Client: Here are my sequences.

Target: MSGAPDPRRSRAEAPGHAEPWDELGTELVLDEERVKCWIETVPPGERRPAHTHRHPWVTIVLSGAFCESLTEHGELIKKASLETGRVIFNRGDDLPMRHYVRNISDRTLTMVAIELRDGKD

Starting nanobody: EVQLVESGGGTVQPGGSLRLSCEVSGTISSNSLMGWDRQAPGKQRELVATILSNGETYYADSVKGRFAISRDKDKNTVYLEMNNLKPEDTAVYYCDVNDNDDRSPFERSSWGQGTQVTVSS

This is the structural model for those sequences.
Amino acid sequence: MSGAPDPRRSRAEAPGHAEPWDELGTELVLDEERVKCWIETVPPGERRPAHTHRHPWVTIVLSGAFCESLTEHGELIKKASLETGRVIFNRGDDLPMRHYVRNISDRTLTMVAIELRDGKD
Amino acid sequence: EVQLVESGGGTVQPGGSLRLSCEVSGTISSNSLMGWDRQAPGKQRELVATILSNGETYYADSVKGRFAISRDKDKNTVYLEMNNLKPEDTAVYYCDVNDNDDRSPFERSSWGQGTQVTVSS
């Protein structure tokens, strides 16, 4: 529930409409022209809101879990074992792309999402 | 290329048991996840069970304690033992393989053609 674009959105007022969510995690921790970095935390059995990837990104798993990736309509895309310490480069071949993650293990998933921007946008 | 052939489906009464088998041919990575998904009429495809290369297993909450996934590494075959079957277990069951080394949360699993399980009173 990061209030991003934090200067552009009301902090306490989430929109009541179907606008795409562009936040990649629960907490924005770095916001630079060429790099944005998020921490994403998903407790056991929980999911995050569907969100949209618009740039290539790197995922670093800080605390691993077993998860599924789903379309915003709940259709299973992929299952993933996200082991602690794993680093994944997501090239973004089919962007923009919208999905959410659901943690189906009994451990908390914590990841860093590092969005790689080319700086022209 | 990976090919998946499911078998073992059928019609049973509530409380009955079935054993599904999936033969996997072709080359799969040593870090691939293997498992079963299902799709009931009018519903989205959902995870049923997954077995990791290290033997860890994960199940949907709706089947925990009733279903057991196992793998025969010598035959490259995955099994799903289904016990105490209920009408809500009626679905087409798909064997799946997920390459856990894939770099995209959007790349879909490989699935077979499915085997029908019908639980009717």

Where do they meet?

Consultant: The target is a Cupin 2 conserved barrel domain-containing protein from Actinomycetes, and the site is mostly strands. Target Phe66 meets binder Leu33, Thr50, Leu52 and Tyr58, while target Lys79 pairs with binder Asp37 and Asp96. The binder's CDR3 loop follows target residues 76 to 81 and reaches a patch around Trp57, Met97 and His99. Numbering is sequential along each chain, with no antibody scheme.

All structures and binding effects here are predictions, not experimental findings. Each candidate is built on and compared with the parent sequence, the best design so far.

Client: What does L33M/P105I do to the binder?

Consultant: It comes out about level in the prediction, so the parent sequence stays. In CDR1, Met33 keeps leucine's contacts with target Phe66, Lys79 and Ala80 and adds Ser81. In CDR3, Ile105 gives up proline's packing on target Trp57 and His99, and its backbone hydrogen bond moves from target Ser69 to Asn90. Gains and losses may cancel.

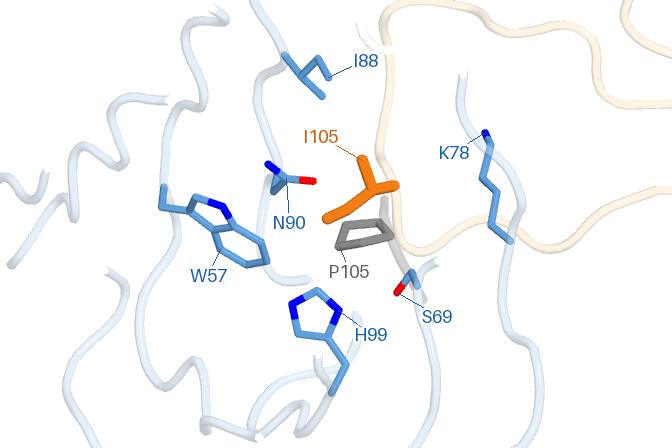
P105I near target Trp57, Asn90 and His99, with the old side chain gray, the new one orange and target residues blue. Throughout, dashed lines are the polar contacts of just the one model drawn; the text counts only contacts that most of the models share.

Client: And L33H/S104Y/F106R?

Consultant: That is far inferior by the score, with no reliable pose to inspect. Binder Phe106 normally rests on target His53, Trp57, Met97 and His99, a largely aromatic patch that may resist arginine's charge. But histidine also replaces a nonpolar contact at 33, and tyrosine adds bulk where binder Ser104's backbone bonds to target Lys78.

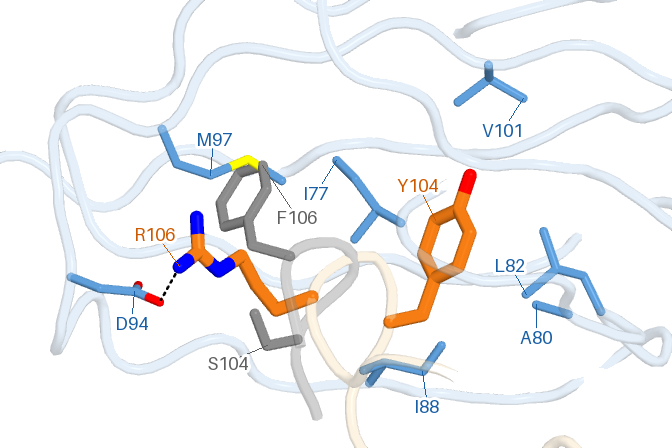
F106R and S104Y with target Ile77, Ile88 and Met97.

Client: How about G35Q/N100T/R103W?

Consultant: It falls far behind in the prediction, and its placement is uncertain. Binder Asn100 hydrogen-bonds to target Ser81 and Arg86, an arrangement that branched threonine may disturb. Binder Gly35 and Arg103 only graze the target, near Lys79 and Ile88 respectively, so larger replacements could cause crowding.

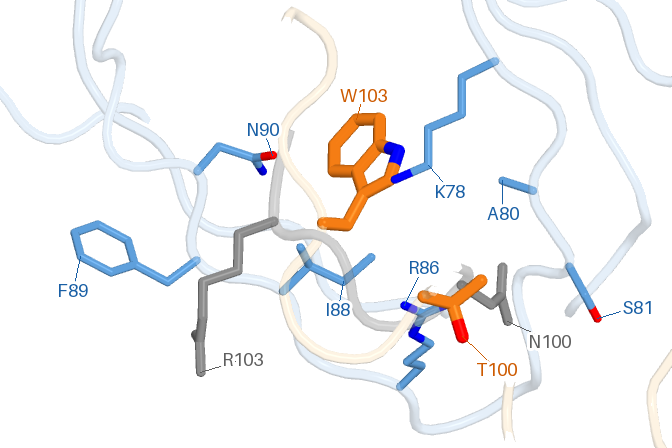
R103W and N100T, laid onto the parent sequence's pose, with target Ser81, Arg86 and Ile88.

Client: What happens with N31H/L33Y/Y58A?

Consultant: The set is computed to be strongly unfavorable and yields no dependable complex. Alanine removes the CDR2 ring that lies against target Phe66 and Ser105 and hydrogen-bonds to Arg107. Tyr33 may also be too large for leucine's place, while binder Asn31 only brushes target Glu83.

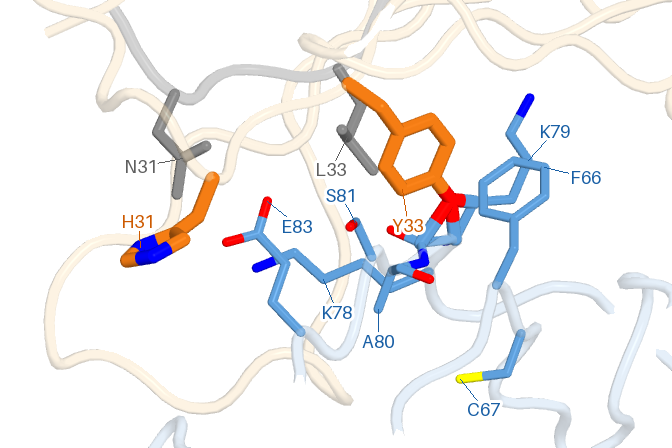
L33Y and N31H with target Phe66, Lys79 and Glu83.

Client: Where does D101E/E107I land?

Consultant: About even by the score, and it is not kept. Binder position 101 skims target Arg86, and 107 skims Ile77 and Lys78, both before and after. Such peripheral positions plausibly tolerate different side chains.

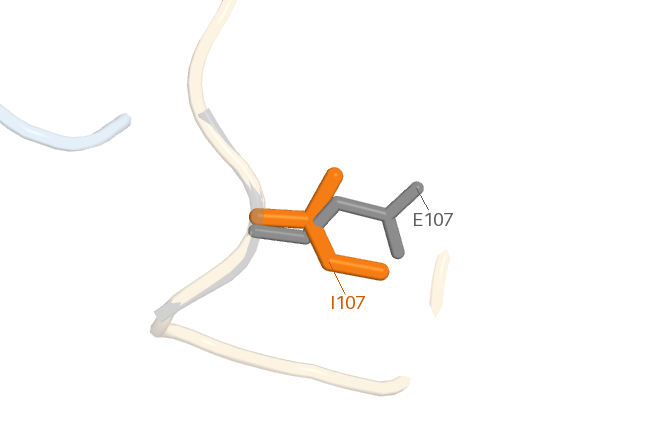
E107I, with no target residue close enough to draw.

Client: What about G35E/D96T/F106I?

Consultant: It comes out far behind, without a trustworthy predicted pose. Thr96 cannot make aspartate's salt bridge to target Lys79, and Ile106 takes the ring off the Trp57 patch. Glu35 might offer a replacement charge, but it needs room that glycine does not.

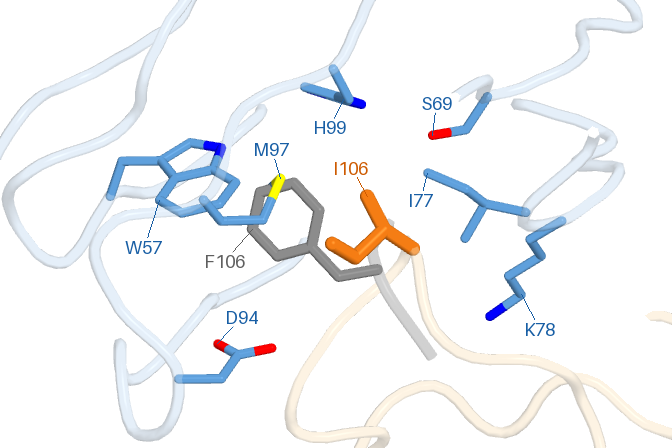
F106I with target Trp57, Met97 and His99.

Client: And Y58L/N98V/D102W/F106S?

Consultant: By the score it is far inferior, and the model settles on no pose. These edits remove binder rings at 58 and 106, the Asn98 amide that bonds to target Lys79's backbone, and the Asp102 charge that pairs with target Lys78. Their effects cannot be separated.

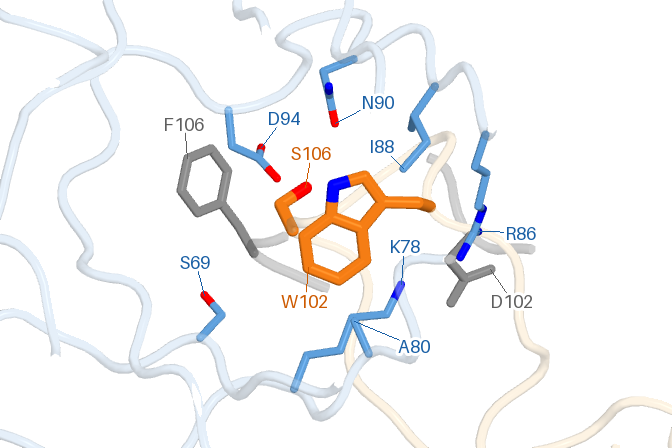
D102W and F106S, laid onto the parent sequence's pose, with target Lys78, Arg86 and Asp94.

Client: How does N31S/N100F/R103N fare?

Consultant: It is computed to be unfavorable. Binder Phe100 leans on target Arg86 but loses asparagine's hydrogen bonds there and at Ser81. Binder Pro105 also shifts from target Trp57 and His99 toward Leu82 and Ile88, suggesting that Asn100 helps position the loop. Binder positions 31 and 103 contribute little contact either way.

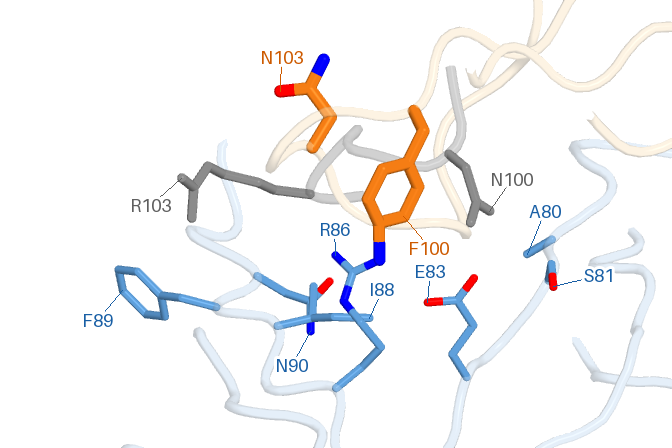
N100F and R103N with target Ser81, Arg86 and Ile88.

Client: What of Y58N/S109W?

Consultant: The prediction puts it far behind and cannot place it reliably. Asn58 lacks tyrosine's broad face for target Phe66. Binder Ser109 pairs backbone to backbone with target Ile77, and a bulky tryptophan could obstruct that close approach.

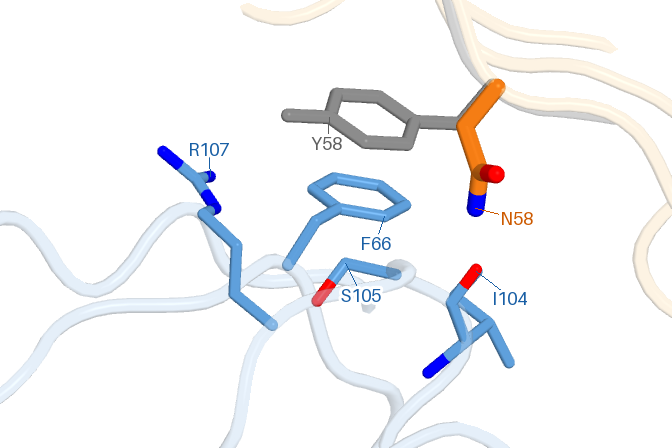
Y58N, laid onto the parent sequence's pose, with target Phe66, Ser105 and Arg107.

Client: And N98G/S104G?

Consultant: Inferior by the score. Binder Gly104 keeps the backbone bond to target Lys78, but Gly98 loses the bond to Lys79's backbone. Binder Pro105 also lets go of target Ser69, and Phe106 of His99, so the glycines may loosen CDR3.

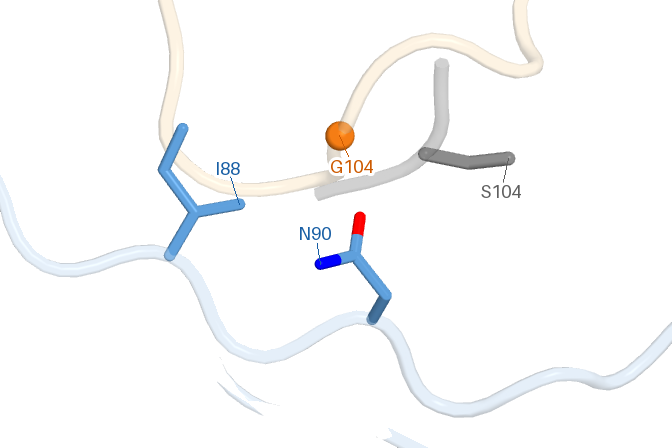
S104G with target Ile88 and Asn90.

Client: What does L33I/S109A give?

Consultant: It comes out ahead in the prediction and becomes the parent sequence. Binder Ile33 touches the same target Phe66, Lys79 and Ala80, and Ala109 keeps the backbone pairing with Ile77. The contacts do not explain the gain, especially as binder Asp37 now sits near the like-charged target Glu68. Isoleucine's preference for strands might help.

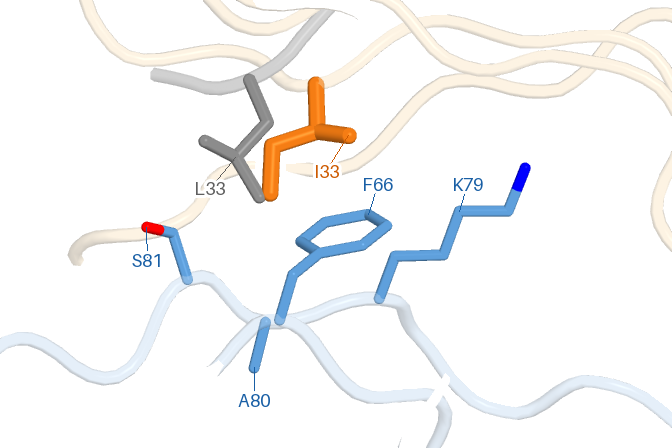
L33I with target Phe66, Lys79, Ala80 and Ser81.

Client: How about Y58H/F106Q?

Consultant: It is computed to be roughly neutral and is not adopted. Binder His58 still covers target Phe66 and Ser105, suggesting another flat ring can serve. Gln106 only brushes the patch that phenylalanine packed against, but binder Asn100 and Asp102 gain polar contacts with target Arg86, which may compensate. A ring at 106 thus seems dispensable here.

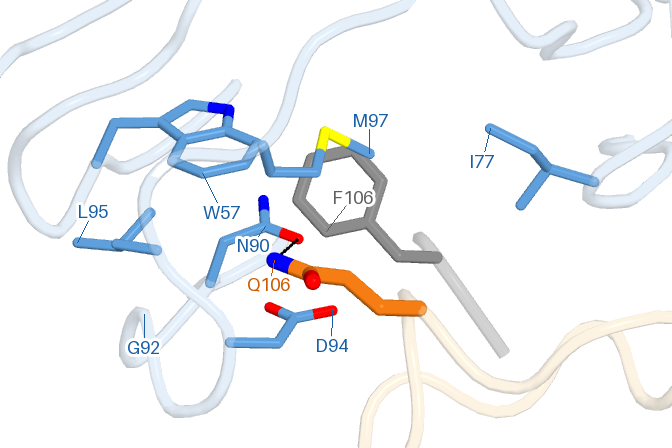
F106Q with target Trp57, Asp94 and Met97.

Client: And T50I/E56R/N100H/E107Q?

Consultant: That candidate is far inferior by the score. In CDR2, Ile50 still touches target Lys79 but loses threonine's hydrogen bond to it and the packing on Phe66. Binder Arg56 brings positive charge beside target Arg107, and His100 drops the bonds to target Ser81 and Arg86. Gln107 stays peripheral, so the others look more suspect.

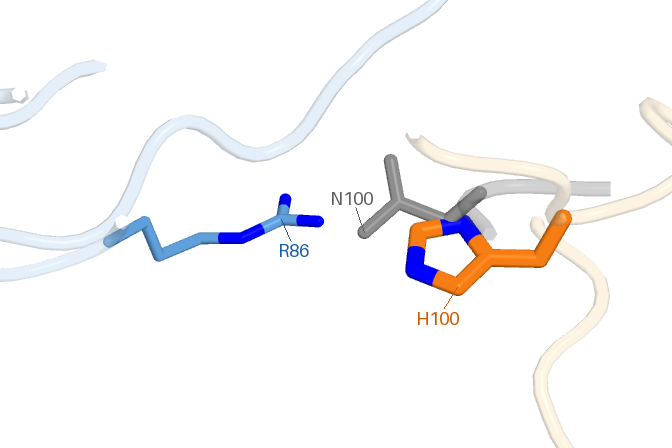
N100H near target Arg86, with the old binder laid onto the new pose.

Client: What happens with D99Q/R103E?

Consultant: It comes out behind in the prediction. Binder Glu103 trades arginine's repulsion from target Arg91 for a salt bridge with Arg86, and Gln99 drifts off target Lys78. However, binder Asn100 leaves target Ser81 and Asp102 loses its bridge to Lys78. The new pairing apparently fails to repay that rearrangement.

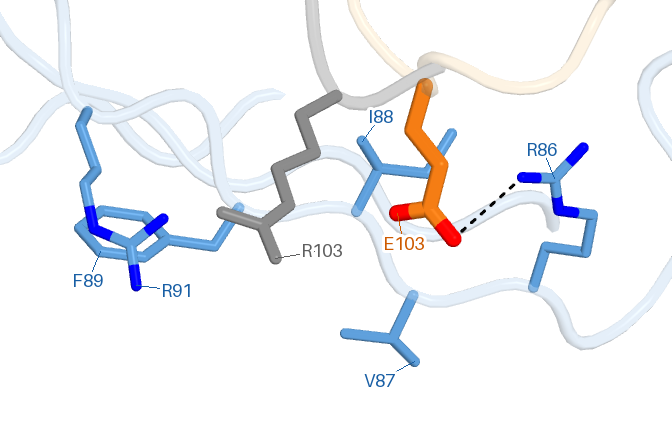
R103E with target Arg86, Ile88 and Arg91.

Client: And T50Q/D102E/F106T?

Consultant: The combination is computed to be unfavorable. Binder Gln50 preserves the contacts with target Phe66 and Lys79, but the longer Glu102 loses the salt bridge to Lys78. Thr106 bonds to target Asp94 and retains Met97 while leaving His53, Trp57 and His99. The CDR3 losses are the likelier cause.

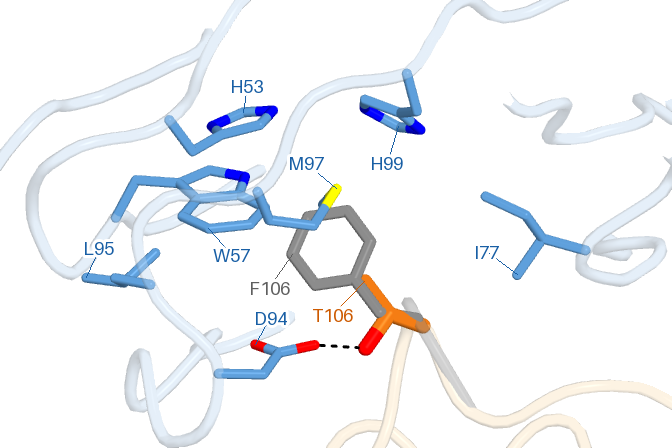
F106T with target Trp57, Asp94 and Met97.

Client: Where does G35Y/Y58K come out?

Consultant: Far behind in the prediction, with no credible pose. Tyr35 may crowd target Lys79, while Lys58 replaces the ring on target Phe66 with a positive charge near Arg107. Either could be responsible.

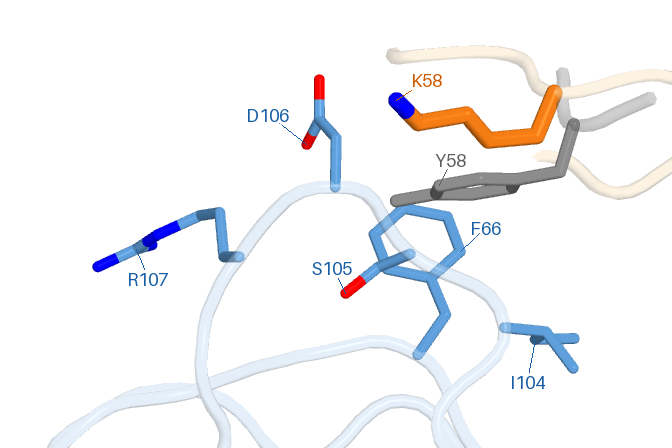
Y58K with target Phe66, Ser105 and Arg107.

Client: What about D96S/N98S/P105W?

Consultant: It is superior by the score and becomes the parent sequence. Where proline touched target Trp57, binder Trp105 also reaches Leu82 and Asn90, bonding to the latter through its backbone. Binder Ser98 preserves the bond to target Lys79's backbone, though Ser96 gives up the salt bridge to that lysine. Binder Asp102 switches from target Lys78 to Arg86. The large ring plausibly drives the gain, but no candidate isolates it.

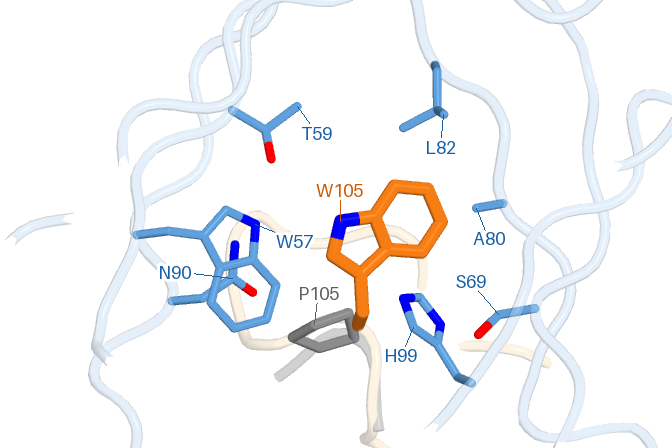
P105W with target Trp57, Leu82, Asn90 and His99.

Client: And S32P/S96D/D102S/R103K?

Consultant: This is computed to be favorable and is carried forward. Binder Asp96 restores the salt bridge to target Lys79. Ser102 exchanges a salt bridge with target Arg86 for a backbone bond, and Lys103 no longer shows arginine's repulsion from target Arg91. Pro32, like serine, makes no steady contact, though it might stiffen CDR1. The credit cannot be divided.

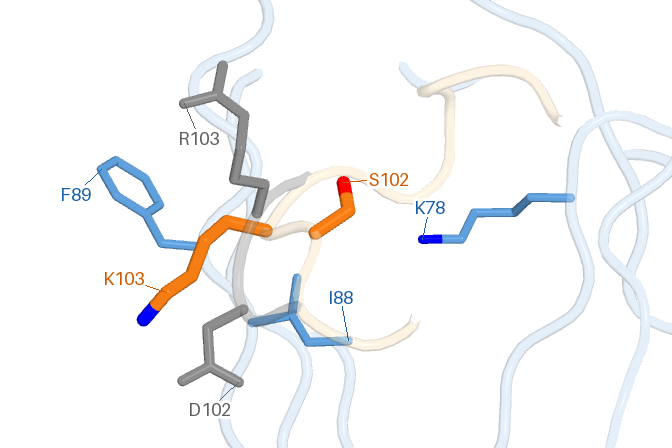
D102S and R103K with target Lys78, Ile88 and Phe89, the old binder laid onto the new pose.

Client: Which design is best overall?

Consultant: The one just described, which is far superior to the start by the score and has a confidently predicted interface. It carries S32P/L33I/N98S/D102S/R103K/P105W/S109A.

Final nanobody: EVQLVESGGGTVQPGGSLRLSCEVSGTISSNPIMGWDRQAPGKQRELVATILSNGETYYADSVKGRFAISRDKDKNTVYLEMNNLKPEDTAVYYCDVSDNDSKSWFERASWGQGTQVTVSS

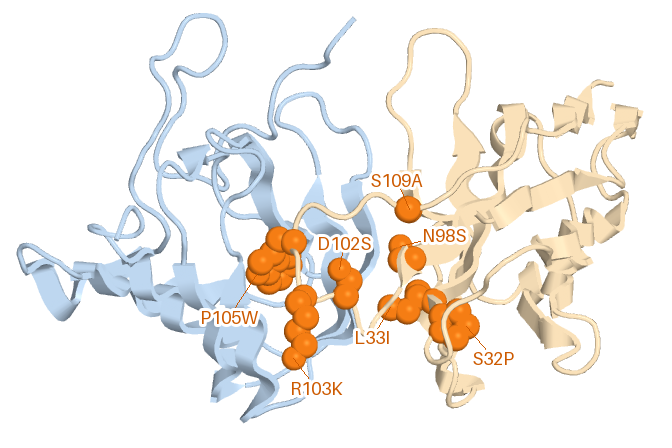
The whole final complex, target pale blue and binder pale orange, with side chains that differ from the start as orange spheres.

Client: What does this target want from a binder?

Consultant: The predictions favor covering target Phe66 with an aliphatic residue at binder 33, Leu47, Leu52 and a flat ring at 58. Around target Lys79, they favor binder Asp37 and Asp96 for charge pairing, with hydrogen-bonding side chains at 50 and 98.

In CDR3, they favor Asn100 against target Ser81 and Arg86, and a small residue at 109 pairing with target Ile77's backbone. Binder Trp105 ends up nestled among target Trp57, Leu82, Ile88, His99, Val101 and Met111, with a hydrogen bond to Thr59. Phe106 packs alongside but seems more negotiable, and binder 101 and 107 appear tolerant.

The predictions disfavor candidates that enlarge binder Gly35, put a ring at 33, remove the ring at 58, replace Asn100 or add positive charge near target Arg107. Those edits always come with others, so each warning is an inference.